Editing an antibody Fv against the bacterial antidote protein HigA

The binder covered a stretch of helices and loops on a HigA family addiction module antidote protein. This surface offered acidic side chains, an exposed hydrophobic patch and several lysines and arginines.

Target sequence: MADKYPRRDPKRPPTHPGATLREDVLPAIGKTKREVASLLGISRQTLYDILNEKQPVTPEMAVRIGKLCGNGPTLWLNLQSSYDLWHAIRRVDTSKIPTLAAAASA

Starting Fv: VH: QVQLVQSGAEVKKPGSSVKVSCKASGYTNDYLNLSWVRQAPGQGLEYLGYILSLIDLTNYNDKFKGRVTITADKSTSTAYMELSSLRSEDTAVYYCARLSGSSEGYGLGVWGQGTMVTVSS VL: DVVMTQSPLSLPVTLGQPASISCRSSQSFDDDDDYDYFYWFQQRPGQSPRRLIYKVSNRDSGVPDRFSGSGSGTDFTLKISRVEAEDVGVYYCMQTLRAPATFGQGTKLEIK

All structures and binding effects described here were computed, and none was measured. Numbering is sequential along each chain, not an antibody scheme. Binder residues are marked heavy-chain or light-chain, and unmarked residues are the target's. Each variant was compared with the parent sequence, the best design at that point.

1. Heavy-chain p.Ile55Tyr / light-chain p.Tyr37Glu replaced residues resting on target Trp76 and Pro27, respectively. Predicted affinity decreased sharply. No reliable binding arrangement emerged. Added bulk or charge at these hydrophobic contacts may have been responsible, but the edits were not separated.

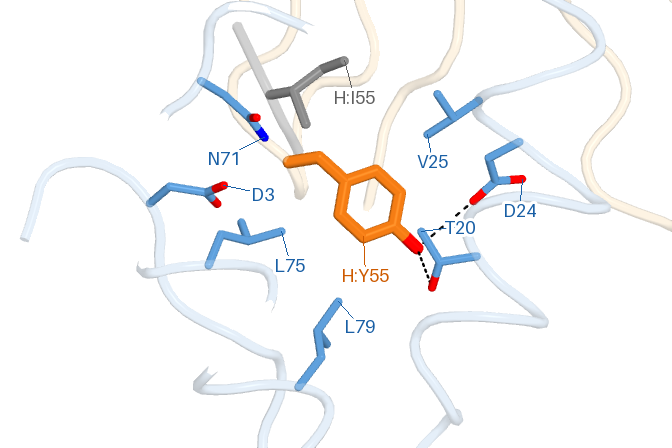
Heavy-chain p.Ile55Tyr near target Val25, Asn71 and Leu75, with the old side chain gray, the new one orange and target residues blue. Dashes in these pictures mark polar contacts in a single prediction; the text counts only contacts that most of the models share.

2. Heavy-chain p.Thr28Phe/p.Leu54Tyr altered contacts with target Arg7 and Leu75, respectively. Predicted affinity was essentially unchanged, and the parent sequence stayed. The tyrosine kept Leu75 and reached Thr20, while the phenylalanine found no stable partner, so gain and loss may have cancelled.

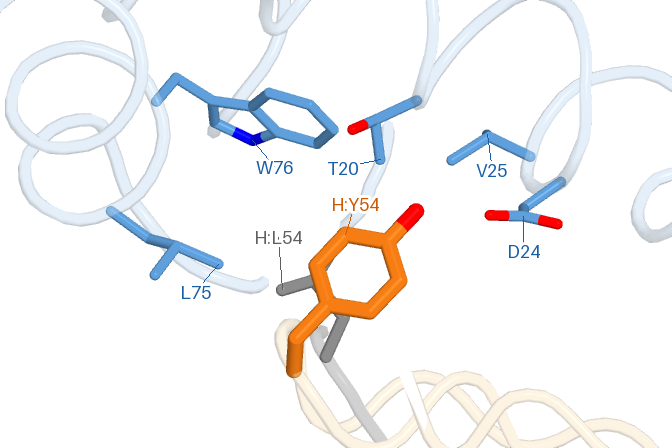
Heavy-chain p.Leu54Tyr near target Thr20, Leu75 and Trp76.

3. Heavy-chain p.Asn33Gln lengthened an amide that hydrogen-bonded to target Asp24. The variant was a comparable predicted binder and was not kept. Glutamine touched Asp24 without the bond, suggesting that this bond was dispensable.

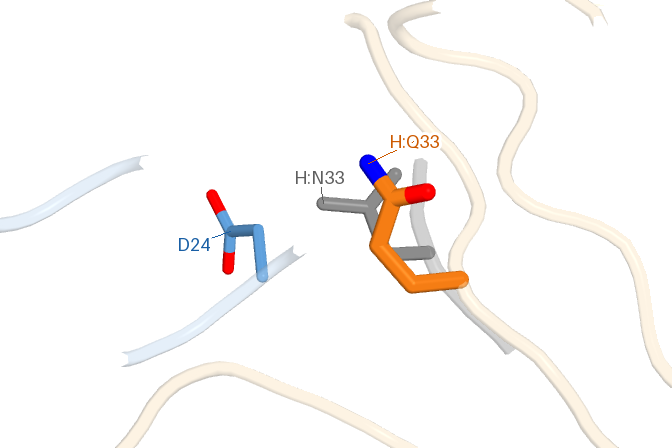
Heavy-chain p.Asn33Gln beside target Asp24.

4. Heavy-chain p.Ser102Ala/p.Ser103Asp came with light-chain p.Tyr37Phe/p.Arg98Lys. The serines had grazed target Glu23, the tyrosine lay on Pro27, and the arginine paired with Glu35. Predicted affinity held level, and the edits were dropped. Alanine touched Glu23, aspartate had no steady partner, phenylalanine covered Leu26 and Pro27, and lysine kept the salt bridge. Preserving the ring and the positive charge probably limited disruption.

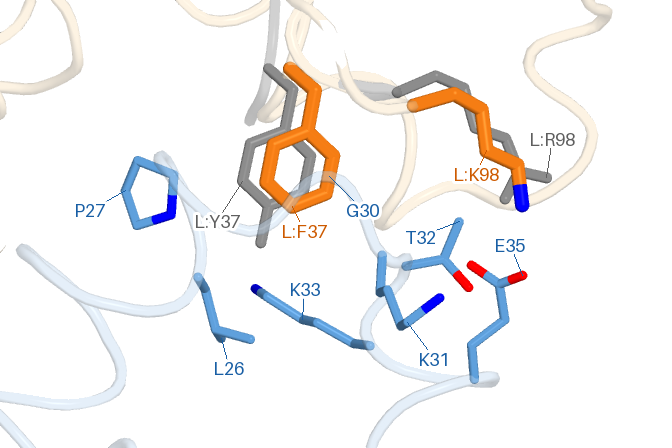
Light-chain p.Tyr37Phe/p.Arg98Lys near target Leu26, Pro27 and Glu35.

5. Light-chain p.Thr96Asn changed a CDR-L3 residue that only brushed target Pro27 and Gly30. Predicted affinity increased, making this the parent sequence. Asparagine hydrogen-bonded to the backbone of Pro27 and Ala28, and new backbone bonds joined heavy-chain Gly101 to Glu23 and light-chain Ala99 to Gly30. The amide probably reached backbone groups that threonine could not.

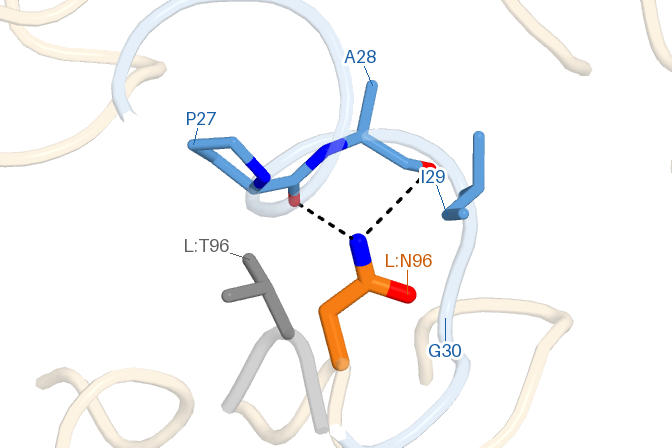
Light-chain p.Thr96Asn beside target Pro27, Ala28, Ile29 and Gly30.

6. Heavy-chain p.Asn33Leu/p.Tyr106Leu replaced a hydrogen-bond partner of target Asp24 and a ring lying on Pro27. This was a poorer predicted binder. The pose moved, with heavy-chain Leu33 against Asp24 and heavy-chain Leu106 only skimming Glu23. Losing the ring contact and several hydrogen bonds may have contributed.

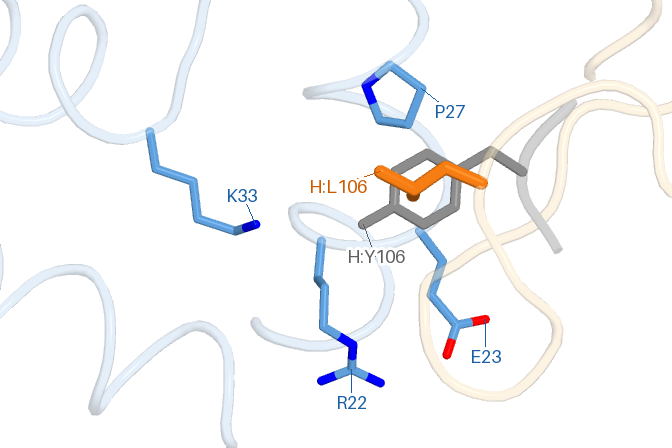
Heavy-chain p.Tyr106Leu near target Arg22, Glu23 and Pro27.

7. Light-chain p.Asp31Glu/p.Tyr37Ser/p.Asn96Ser/p.Ala101Pro changed, in order, a salt-bridge partner of target Arg34 and Arg44, a ring bonded to the Leu26 backbone, the amide bonded to Pro27 and Ala28, and a residue without steady contact. Predicted affinity decreased greatly. In a shifted pose, glutamate held only Arg34, neither serine kept the hydrogen bonds, and proline found no partner. The serines were probably too short, though no edit was isolated.

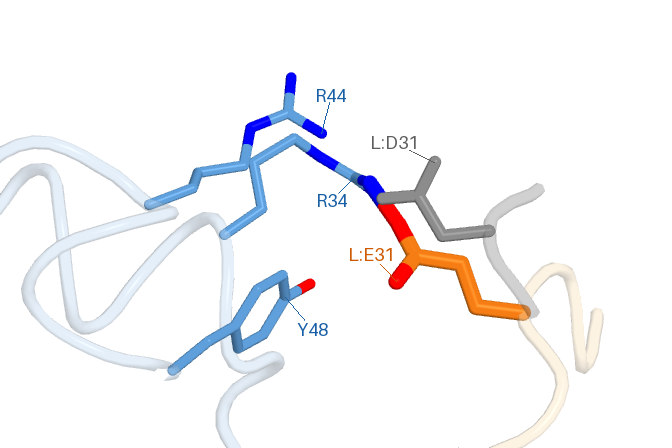
Light-chain p.Asp31Glu near target Arg34, Arg44 and Tyr48.

8. Heavy-chain p.Asn33Leu alone replaced the amide bonded to target Asp24. The result was a poorer predicted binder. Leucine lay against Asp24, but the Fv shifted and lost contacts with Glu23, Ala28 and Ile29. Since glutamine had lost the same bond harmlessly, the likelier cause was a nonpolar group unsettling this particular pose.

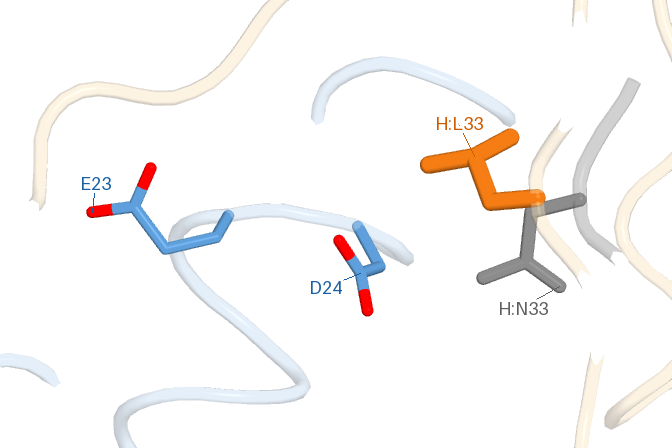
Heavy-chain p.Asn33Leu beside target Glu23 and Asp24.

9. Heavy-chain p.Asn33Leu / light-chain p.Ala99Leu changed the partner of target Asp24 and an alanine bonded backbone-to-backbone with Gly30. Predicted affinity decreased. The first leucine met Asp24, while the second merely grazed Pro27, Ala28 and Gly30. The altered pose gave heavy-chain Arg98 a salt bridge to Asp24, apparently too little to offset the lost hydrogen bonds.

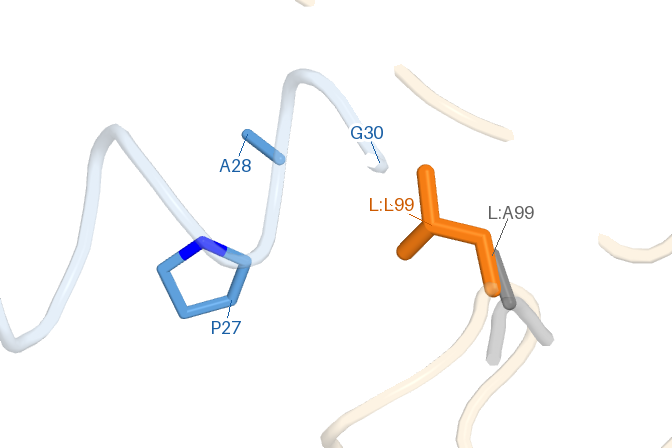
Light-chain p.Ala99Leu near target Pro27, Ala28 and Gly30, with the old binder overlaid on the new pose.

10. Heavy-chain p.Glu104Ser removed a CDR-H3 charge that had no stable target contact. Predicted affinity hardly moved, and the parent sequence stood. Serine had no partner either, which probably explained the tolerance here.

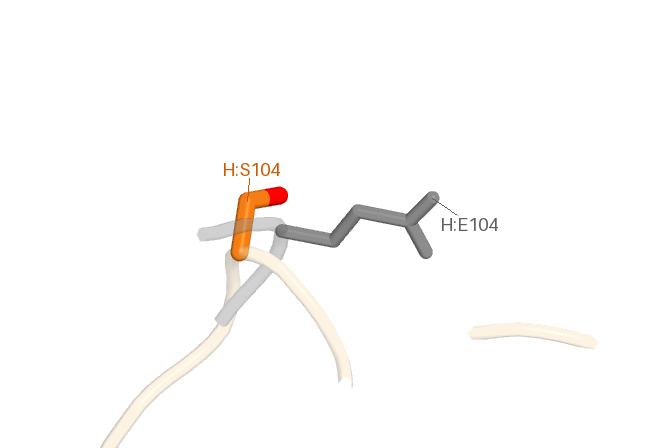
Heavy-chain p.Glu104Ser, with no target residue close enough to draw.

11. Heavy-chain p.Asn33Leu/p.Leu57Met accompanied light-chain p.Ala99Leu/p.Ala101Pro. In order, the old residues had bonded to target Asp24, brushed Ile29 and Cys69, bonded to Gly30, and touched nothing steadily. This better predicted binder became the parent sequence. In a new pose, heavy-chain Leu33 covered Asp24, Pro27 and Ala28 and bonded to Asp24 through its own backbone. The methionine met Ile29, light-chain Leu99 rested on Ile29 and Gly30, and heavy-chain Arg98 paired with Asp24. Comparison with variant 9 suggested that the methionine, the non-contacting proline or both let the leucines settle.

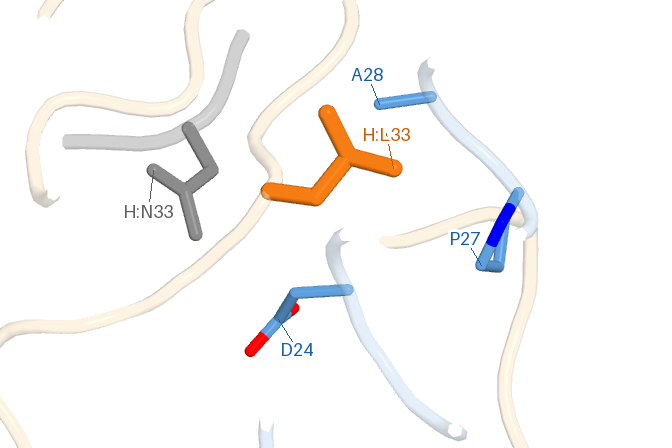
Heavy-chain p.Asn33Leu beside target Asp24, Pro27 and Ala28.

12. Heavy-chain p.Gly101Phe/p.Gly107His replaced two CDR-H3 glycines that skimmed target Glu23. Predicted affinity decreased steeply. Both rings made only glancing contact, the pose shifted, and heavy-chain Leu33 lost Pro27, Ala28 and its bond to Asp24. The loop may have needed glycine's smallness or flexibility at one or both sites.

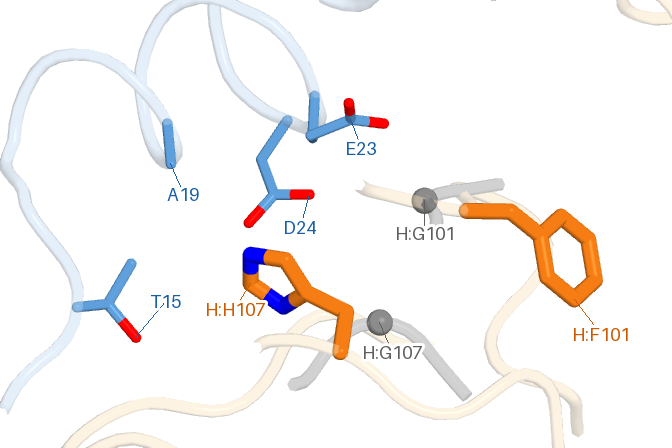
Heavy-chain p.Gly101Phe/p.Gly107His near target Glu23 and Asp24, with the old binder overlaid on the new pose.

13. Heavy-chain p.Thr28Ile/p.Asn29Asp/p.Ser102Glu came with light-chain p.Tyr37His. The threonine had brushed target Arg8 and Arg12, the asparagine bonded to Arg8, the serine bonded to Glu23, and the tyrosine covered Pro27. The variant was a far poorer predicted binder. Isoleucine and aspartate lacked stable contacts, histidine left Pro27, and heavy-chain Leu33 lost the same contacts as in variant 12. Glutamate touched Arg22 but kept only the backbone bond to Glu23, where like charges may have repelled.

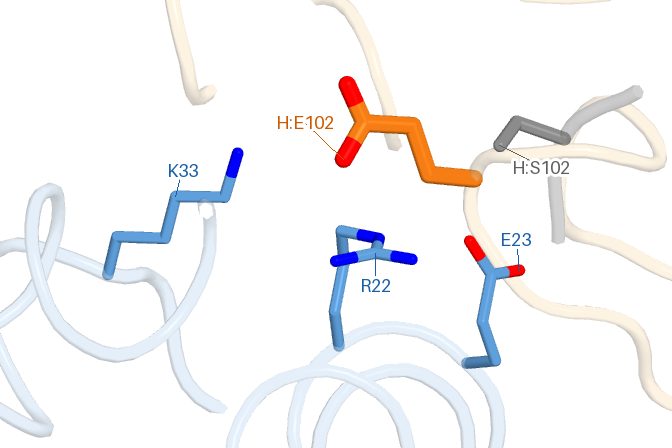
Heavy-chain p.Ser102Glu near target Arg22, Glu23 and Lys33.

14. Heavy-chain p.Glu104Ser was repeated on the current parent sequence, where the glutamate still had no steady partner. Predicted affinity decreased sharply. Serine had none either, yet heavy-chain Leu33 again lost those contacts, while heavy-chain Tyr31 gained a bond to target Asp24. Direct contacts could not explain this, leaving an effect on loop shape as one possibility.

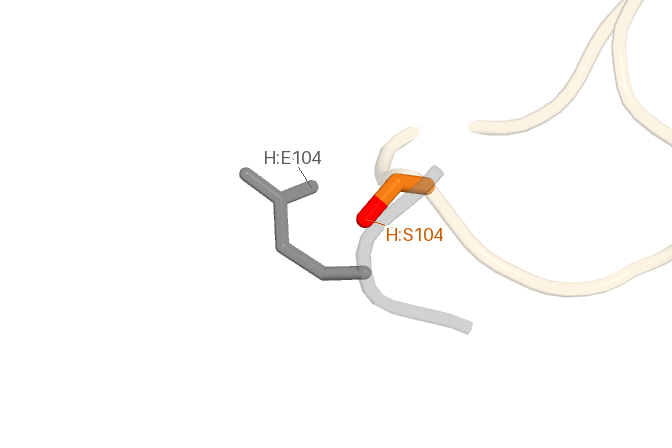
Heavy-chain p.Glu104Ser, with the old binder overlaid on the new pose and no target residue near enough to draw.

15. Heavy-chain p.Ser53Arg / light-chain p.Tyr35Lys placed positive charges at two positions without stable target contact. Predicted affinity increased, and both edits were kept. Neither new residue engaged the target, but heavy-chain Tyr27 reached Arg8 and Asp9, heavy-chain Asp30 reached Pro6, and heavy-chain Met57 left Ile29. The benefit was presumably indirect and could not be assigned to either edit.

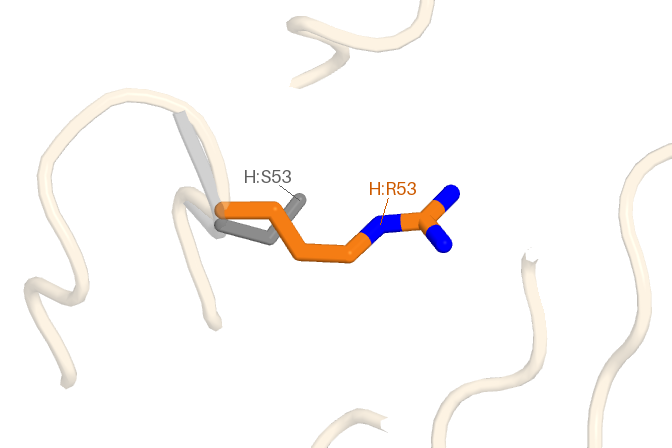
Heavy-chain p.Ser53Arg, with no target residue close enough to draw.

Variant 15 was the best overall and a far better predicted binder than the start. It carried heavy-chain p.Asn33Leu/p.Ser53Arg/p.Leu57Met and light-chain p.Tyr35Lys/p.Thr96Asn/p.Ala99Leu/p.Ala101Pro.

Final Fv: VH: QVQLVQSGAEVKKPGSSVKVSCKASGYTNDYLLLSWVRQAPGQGLEYLGYILRLIDMTNYNDKFKGRVTITADKSTSTAYMELSSLRSEDTAVYYCARLSGSSEGYGLGVWGQGTMVTVSS VL: DVVMTQSPLSLPVTLGQPASISCRSSQSFDDDDDKDYFYWFQQRPGQSPRRLIYKVSNRDSGVPDRFSGSGSGTDFTLKISRVEAEDVGVYYCMQNLRLPPTFGQGTKLEIK

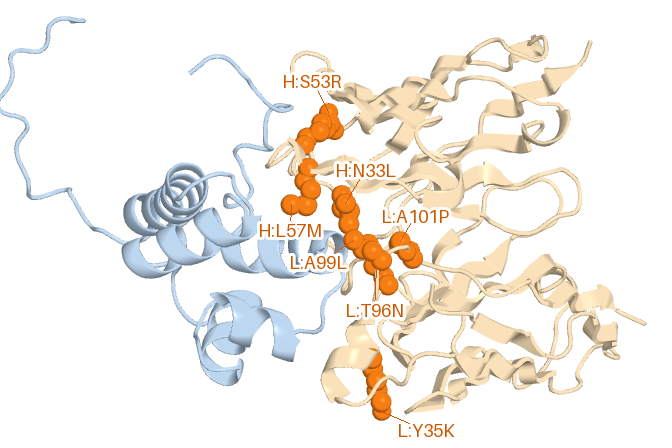
The final complex, with the target pale blue, the binder pale orange and side chains that differ from the start as orange spheres.

The predictions favored covering target Pro27 through Gly30 with a backbone-bonding amide at light-chain 96, a tyrosine or phenylalanine at light-chain 37, and leucines at heavy-chain 33 and light-chain 99. Those leucines helped only alongside heavy-chain Met57 and light-chain Pro101. Hydrophobic side chains at heavy-chain 52, 54 and 55 covered target Val25, Leu75 and Trp76.

The favored design also matched charges. Aspartates at light-chain 31, 33 and 36 faced target Lys33, Arg34 and Arg44, a basic residue at light-chain 98 met Glu35, and heavy-chain Arg98, Ser102 and Tyr106 engaged target Glu23 and Asp24.

The predictions disfavored combinations that shortened the light-chain contact residues, enlarged the CDR-H3 glycines or pulled heavy-chain Leu33 off target Pro27 and Ala28. They also argued against assuming that a non-contacting edit tolerated in one parent sequence would be tolerated in the next.